YtrA is a helix-turn-helix transcriptional repressor from Bacillota. The site considered here combined a loop near its amino terminus, bearing aromatic and proline rings, with a second, glycine-containing loop and parts of the adjoining helices.

Target sequence: MEKINFDPKFPIYLQVMEAIRKDILAGRLKPGDKVPSVRELASQLGVNPNTIQKALSELEREGLLESARTSGRFVKENSEATRQALESACHQLSERYVQDMLDLGLKLEDISAYLLAYLKTRS

The starting binder was a helical miniprotein of 68 residues: SRLKRKLLEIIEIQKKSIKEENLKKVVKIAKAADTLEELKKAVKEIDKIIGADYRSIMKMLRNAIANQ

In silico complex, binder last:
Amino acid sequence: MEKINFDPKFPIYLQVMEAIRKDILAGRLKPGDKVPSVRELASQLGVNPNTIQKALSELEREGLLESARTSGRFVKENSEATRQALESACHQLSERYVQDMLDLGLKLEDISAYLLAYLKTRS
Amino acid sequence: SRLKRKLLEIIEIQKKSIKEENLKKVVKIAKAADTLEELKKAVKEIDKIIGADYRSIMKMLRNAIANQ
Repeated sequence: MEKINFDPKFPIYLQVMEAIRKDILAGRLKPGDKVPSVRELASQLGVNPNTIQKALSELEREGLLESARTSGRFVKENSEATRQALESACHQLSERYVQDMLDLGLKLEDISAYLLAYLKTRS
Repeated sequence: SRLKRKLLEIIEIQKKSIKEENLKKVVKIAKAADTLEELKKAVKEIDKIIGADYRSIMKMLRNAIANQ
């Protein structure tokens, strides 16, 4: 799990939730992967175990994680919530990209061509 | 002071990440301190009370002191 540099302006449990959500959306935690235990996360992050439990329980309620009775929590497979969160994130990034390119004076057809050309240069 | 206000703000934002029994002690210690030296001592005293389970919160408080 990626290290979290906690921002004092926001509650720690929300930042733990966001970090795990980002790992799921980026594919660093894949469907079916086991999430570290409450004890492991609390020790790793320097956070009270109750705070970790709250964060994990809320992610489960949101449909991103699921419990297996004695085996811990896992990234939920075939999660509609995960699909919707990824779609929303991609939409927001696309909207920002397009708007920024329009602000530079590009037309929609040029923005599409530019992105395709850029992708060829990445690999 | 600005530092005192900052420390109390951090504690308030993080209050749901601190067990209630410890939160009461932490708030009391922070509120009783006024000068820079008293606030430094208060953060050290808070560390002794909540310590290892709250390392991330203690880092926030120490960073606020260090940024003075």

Each trial introduced one or two substitutions into the template, the best design up to that point. All structures and effects came from computation, and none was measured in an experiment.

## Trial 1: R55E

With R55E, in helix 4, the binder was predicted to bind more weakly. Arg55 had lain against the target's Gly46, sharing a main-chain hydrogen bond with it, and had also bonded to the backbone of target Ser43. The glutamate variant could not be placed reliably, but its carboxylate would be unable to donate a hydrogen bond as arginine can.

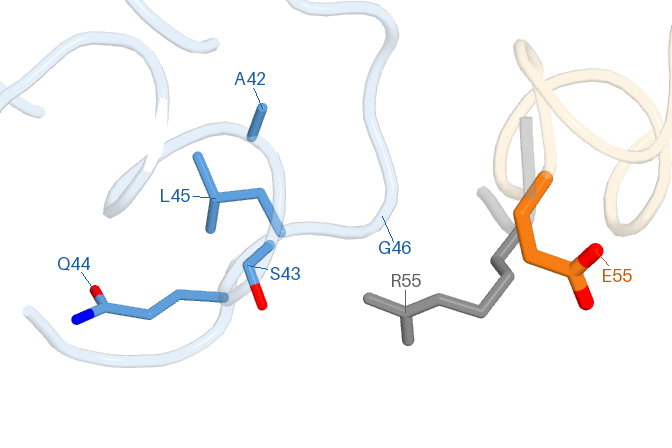
R55E beside target Ser43 and Gly46, with the old side chain in gray, the new one in orange and target residues in blue. Dashes in these pictures mark polar contacts in a single prediction; the discussion ignores those that don't recur across predictions.

## Trial 2: K16D and S56A

The pairing of K16D in helix 1 with S56A in helix 4 was predicted to stabilize the complex, and it became the template. Lys16 had made a backbone hydrogen bond to target Lys54, which Asp16 only grazed. Ala56 kept serine's contacts with target Phe6 and Gly46 but lost its bond to the Leu45 backbone, while binder Gln14 drew away from target Pro11. Reversing a positive charge near a target lysine may have outweighed these losses, although this trial alone could not apportion the credit.

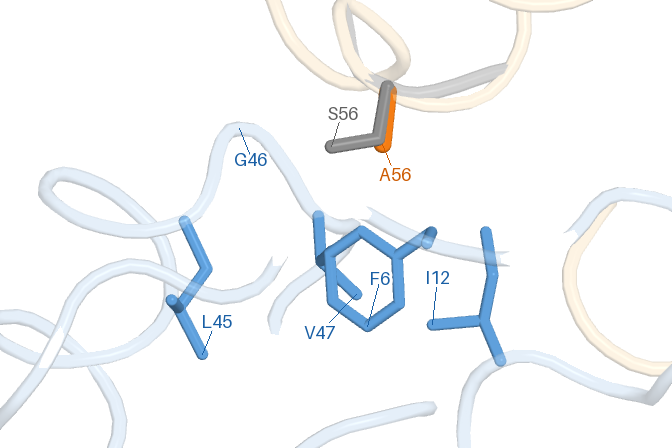
S56A among target Phe6, Leu45 and Gly46.

## Trial 3: R55M

The substitution R55M was predicted to be harmful. Methionine preserved both the packing and the main-chain bond at target Gly46, and binder Gln14 regained target Pro11, but the bond to the target's Ser43 backbone disappeared. A long, flexible side chain was apparently insufficient without arginine's hydrogen-bonding tip.

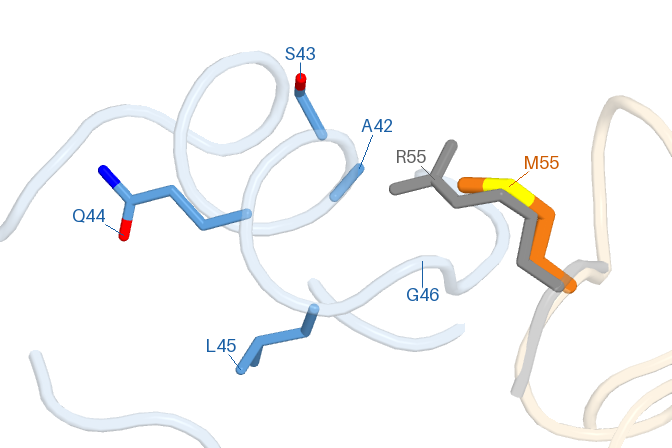
R55M with target Ser43, Gln44 and Gly46.

## Trial 4: S17L and A56I

A variant carrying S17L in helix 1 and A56I in helix 4 was expected to be a much weaker binder. In the template, Ser17 rested against target Thr51, and Ala56 against target Phe6. No dependable arrangement emerged once both were enlarged, which suggested crowding at one or both positions.

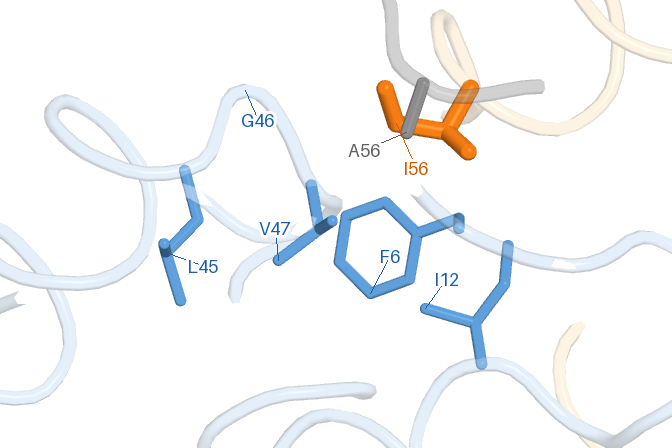
A56I near target Phe6, Ile12 and Gly46.

## Trial 5: I10D and Q14L

Together, I10D and Q14L in helix 1 were predicted to be severely damaging. Ile10 had covered target Pro8, while Gln14 had hydrogen-bonded to the target backbone at Pro8, Phe10 and Ile12. The variant's binding geometry was uncertain. Either change could have been responsible, since a leucine side chain cannot form those bonds and aspartate is a poor partner for a nonpolar proline ring.

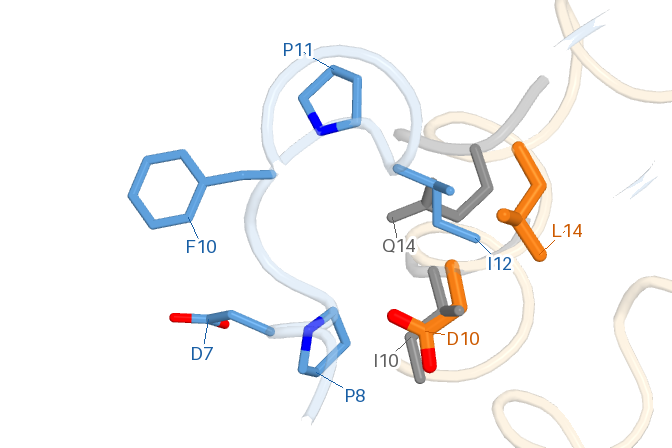
Q14L and I10D, superimposed on the template's pose, with target Pro8, Phe10 and Ile12.

## Trial 6: A56I

On its own, A56I was predicted to destabilize the complex. Isoleucine touched target Phe6, Ile12 and Gly46, but binder residues 55 and 56 both lost their main-chain bonds to Gly46. Binder Ile10 also left target Pro8, although Asp16 gained contact with target Tyr13. The branched side chain seemed to wedge the backbones apart. The penalty was smaller than in trial 4, implying that S17L had added harm there.

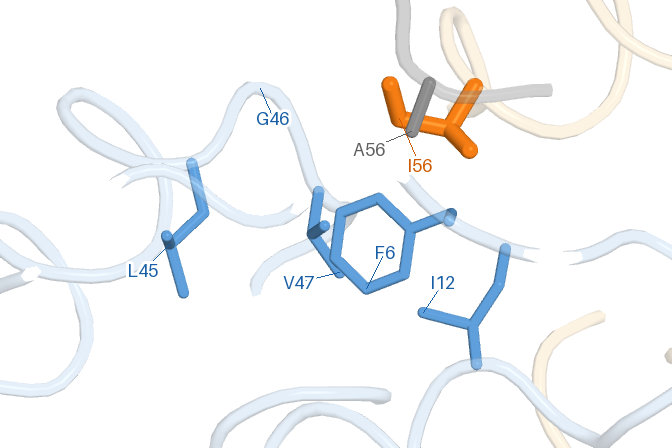
A56I with target Phe6, Ile12 and the Leu45 to Val47 segment.

## Trial 7: A56S

The reversion A56S was predicted to be tolerated, with essentially no change, and the template kept alanine. Serine recovered its bond to the target's Leu45 backbone and maintained the contacts with Phe6 and Gly46. That bond may only have repaid the cost of removing a hydroxyl from water. The near equivalence also pointed to K16D as the source of the gain in trial 2.

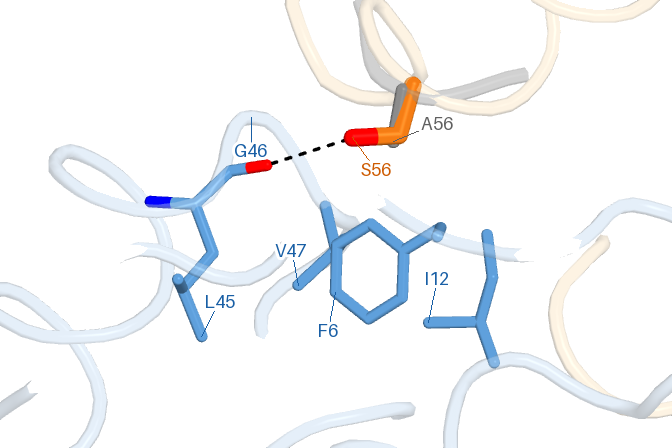
A56S beside target Phe6, Leu45 and Gly46.

## Trial 8: M60Y

With M60Y, in helix 4, the design was predicted to bind far more weakly. Met60 had nestled among target Phe6, Pro8 and Ile12, whereas the tyrosine variant found no convincing placement. Methionine can bend to follow an uneven hydrophobic surface, and a rigid ring with a polar tip probably could not.

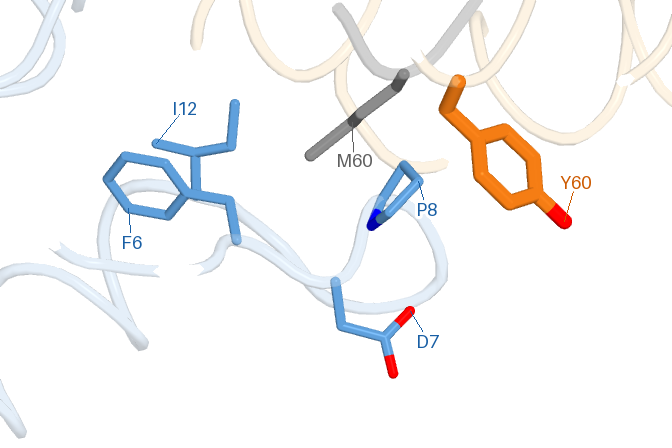
M60Y among target Phe6, Pro8 and Ile12.

## Trial 9: I13Y

The helix 1 substitution I13Y was predicted to be damaging. The binder's Ile13 had spanned target Lys9, Phe10 and Pro11, but tyrosine retained only Lys9. The larger residue thus covered less of the loop, suggesting that shape mattered more than bulk.

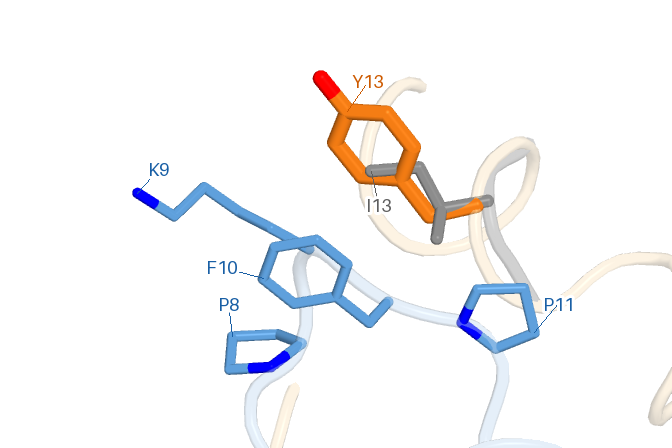
I13Y alongside target Lys9, Phe10 and Pro11.

## Trial 10: S17T

S17T was predicted to destabilize the complex greatly. Serine had sat against target Thr51, and the addition of a methyl group left the binder without a trustworthy docked position. As with leucine in trial 4, lack of room was a plausible cause, though no modelled contact established it.

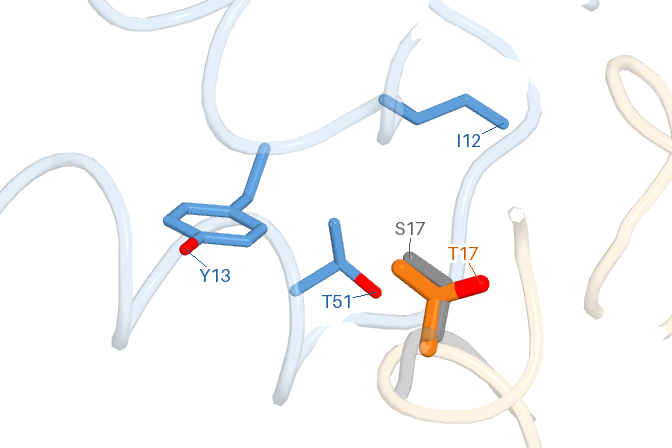
S17T near target Ile12, Tyr13 and Thr51.

## Trial 11: I13T and R55H

The variant combining I13T and R55H was expected to be a weaker binder. Thr13 held on to target Phe10 and Pro11 but no longer reached Lys9. His55, like methionine before it, kept the interactions with target Gly46 and lost the bond to Ser43. Each substitution removed a contact, so neither could be assigned the whole effect.

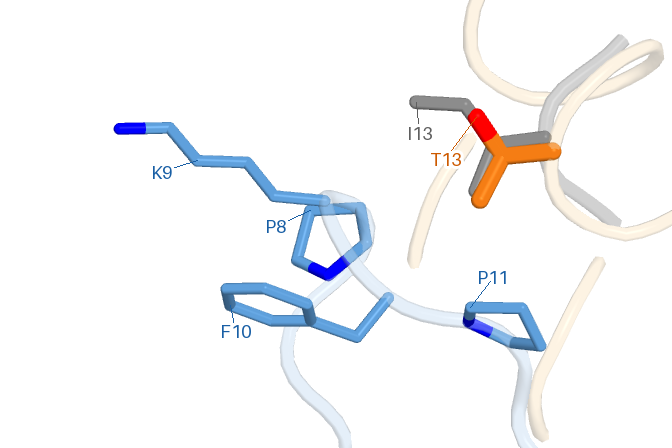
I13T with target Lys9, Phe10 and Pro11.

## Trial 12: R55Y

Introducing R55Y was predicted to be harmful. Tyrosine stayed engaged with target Gly46, and binder Gln14 again met target Pro11, but the bond to target Ser43 was absent. Histidine and tyrosine can both donate hydrogen bonds, so arginine's advantage probably lay in its reach, geometry or positive charge.

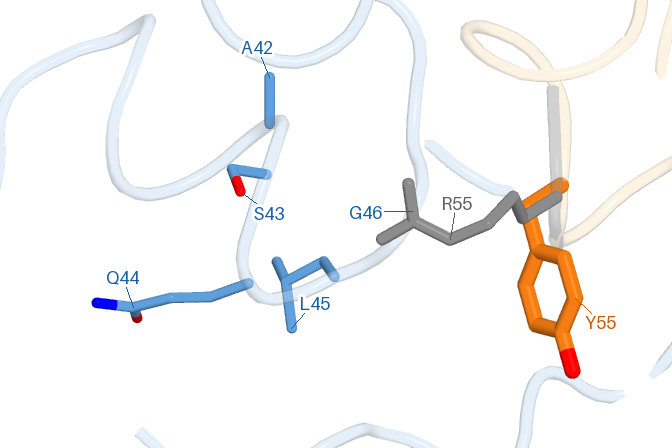
R55Y beside target Ser43, Leu45 and Gly46.

## Trial 13: K19D

With the loop substitution K19D, the binder was predicted to bind more tightly, and this variant became the template. Lys19 had only brushed target Asn48 and Asn50, and aspartate made no persistent contact with the target. Binder Gln14 regained target Pro11, but that had also happened in less favorable variants. The contacts did not explain the gain; longer-range electrostatics or loop conformation may have contributed.

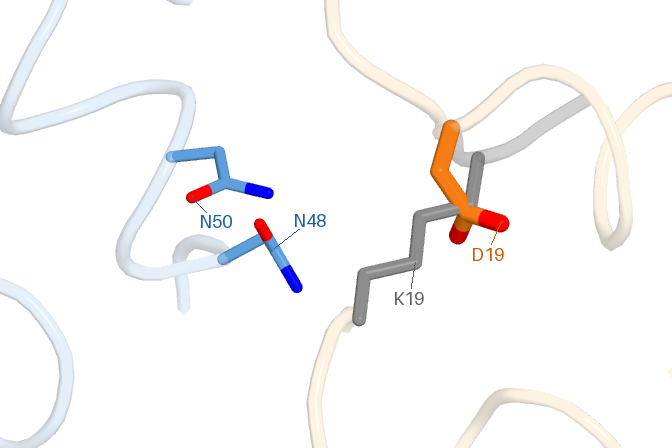
K19D with target Asn48 and Asn50.

## Trial 14: I13R and A56G

The combination of I13R and A56G was predicted to be very harmful, and it yielded no well-defined complex. Arginine put a charge where Ile13 had covered the target's Lys9 to Pro11 stretch. Glycine removed the methyl group facing target Phe6 and may have loosened helix 4. The two effects could not be separated.

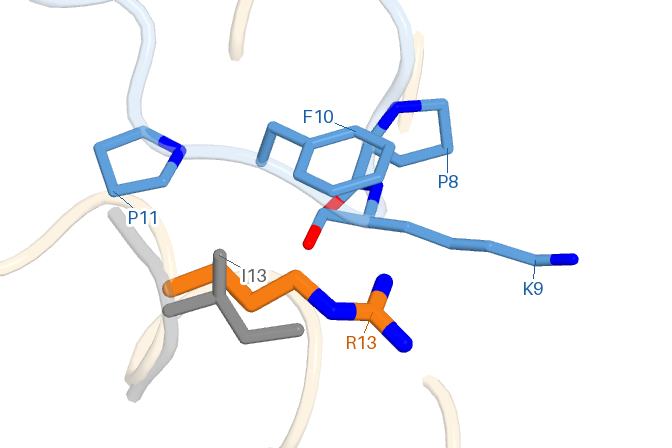
I13R, overlaid on the template's pose, with target Pro8 through Pro11.

## Trial 15: I10H and I13F

A design bearing I10H and I13F was predicted to bind much more weakly. The two isoleucines had together lined the target loop from Pro8 to Pro11, and their replacement left the binding mode unresolved. Flat rings may have fitted this loop poorly, in keeping with I13Y, but neither substitution was examined alone.

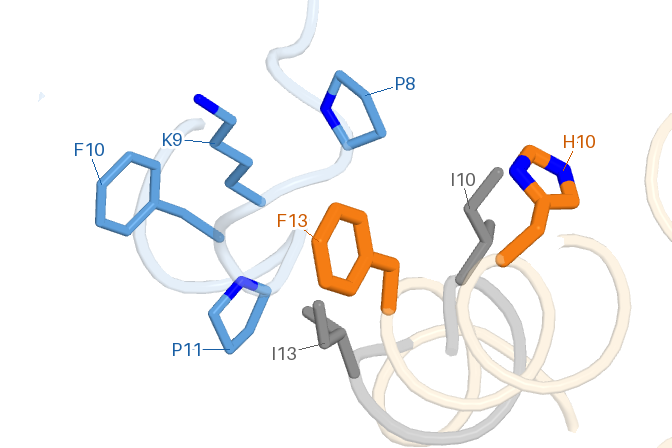
I13F and I10H, placed on the template's pose, beside target Pro8 through Pro11.

## Trial 16: I10M and Y54R

Jointly, I10M and the loop substitution Y54R were predicted to destabilize the complex severely. Binder Ile10 had contacted target Pro8, and binder Tyr54 had both leaned on and hydrogen-bonded to target Asn48. Without a reliable model of the variant, altered packing at position 10 could not be distinguished from an unwelcome charge at position 54.

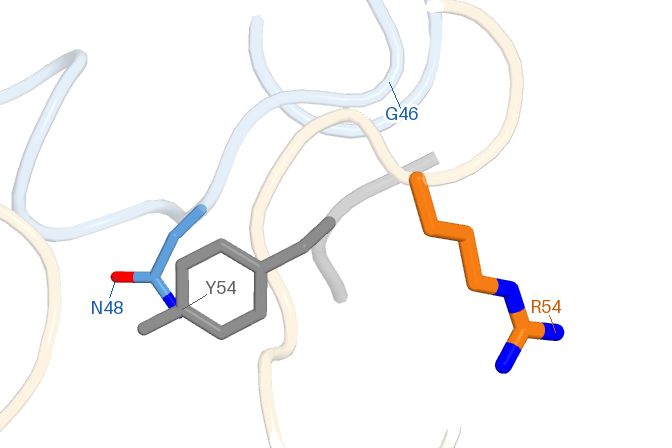
Y54R, superimposed on the template's pose, near target Gly46 and Asn48.

## Trial 17: I10N and I57L

I10N together with I57L, in helix 4, was predicted to be damaging. Asn10 and Leu57 only skimmed target Pro8 and Ile12, respectively, where the isoleucines had fitted closely. Binder Ile13 lost target Pro11, and binder Tyr54 lost its bond to target Asn48. Meanwhile, binder Asp16 gained contacts with target Tyr13 and Lys54, and Ser17 bonded to the target's Ile12 backbone. These additions apparently did not make up for the looser nonpolar fit.

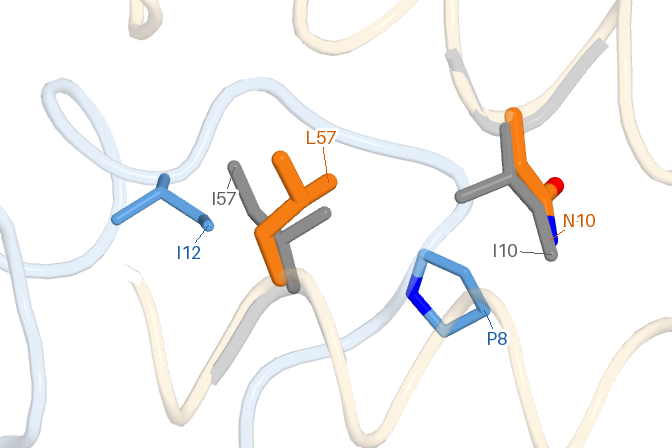
I57L and I10N with target Ile12 and Pro8.

## Trial 18: Y54N

The substitution Y54N was predicted to be advantageous and was carried forward. Asparagine gave up tyrosine's packing and hydrogen bond at target Asn48, making only glancing contact with it and with Gly46. Elsewhere, binder Ser17 acquired a hydrogen bond to target Thr51. The benefit may have been indirect: asparagine readily adopts turn conformations and could have let the neighboring helices settle differently.

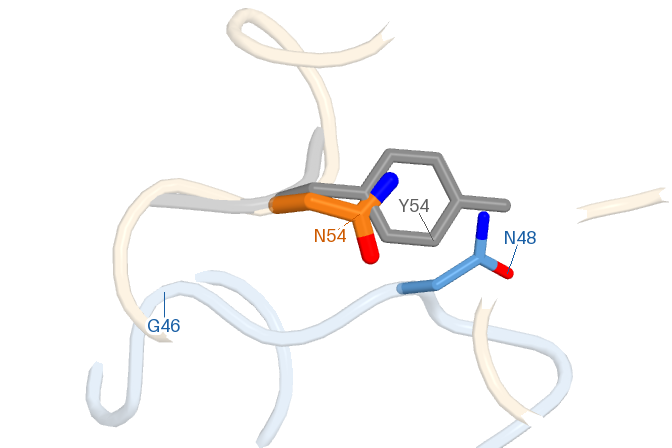
Y54N beside target Gly46 and Asn48.

## The resulting interface

The best design overall was that of trial 18, which carried K16D, K19D, Y54N and S56A. Its interface was modelled with confidence, and it was expected to be a far stronger binder than the starting design.

Its sequence: SRLKRKLLEIIEIQKDSIDEENLKKVVKIAKAADTLEELKKAVKEIDKIIGADNRAIMKMLRNAIANQ

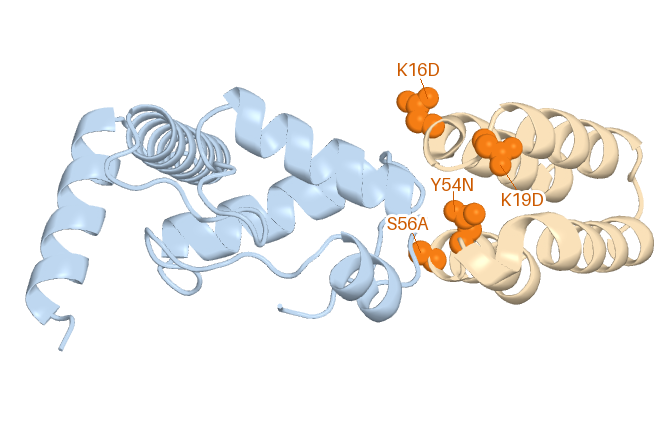
The whole final complex, with the target in pale blue, the binder in pale orange and the side chains that differ from the start as orange spheres.

Along the target's amino-terminal loop, the predictions favored aliphatic side chains around a polar anchor. Binder Ile10 and Ile13 covered target Pro8 through Pro11, binder Ile57 met target Ile12, and the flexible binder Met60 fitted among target Phe6, Pro8 and Ile12. Binder Gln14 supplied hydrogen bonds to the loop's backbone. The evidence for positions 10, 14 and 57 was less direct, because they were changed only in pairs.

At the second loop, the predictions favored a close approach of the main chains, with binder Asp53 bonded to target Asn48 and binder residues 55 and 56 to target Gly46. Arginine suited position 55, where it reached the target's Ser43 backbone, while alanine or serine suited position 56 and asparagine position 54. Elsewhere on the binder, the preferences were serine at 17, facing target Thr51, and aspartate at 16 and 19, with Asp16 forming a salt bridge to target Lys54 in the final model.

The changes to avoid, according to the predictions, were added bulk at binder positions 17 and 56, aromatic rings at 13 and 60, and the loss of arginine at 55.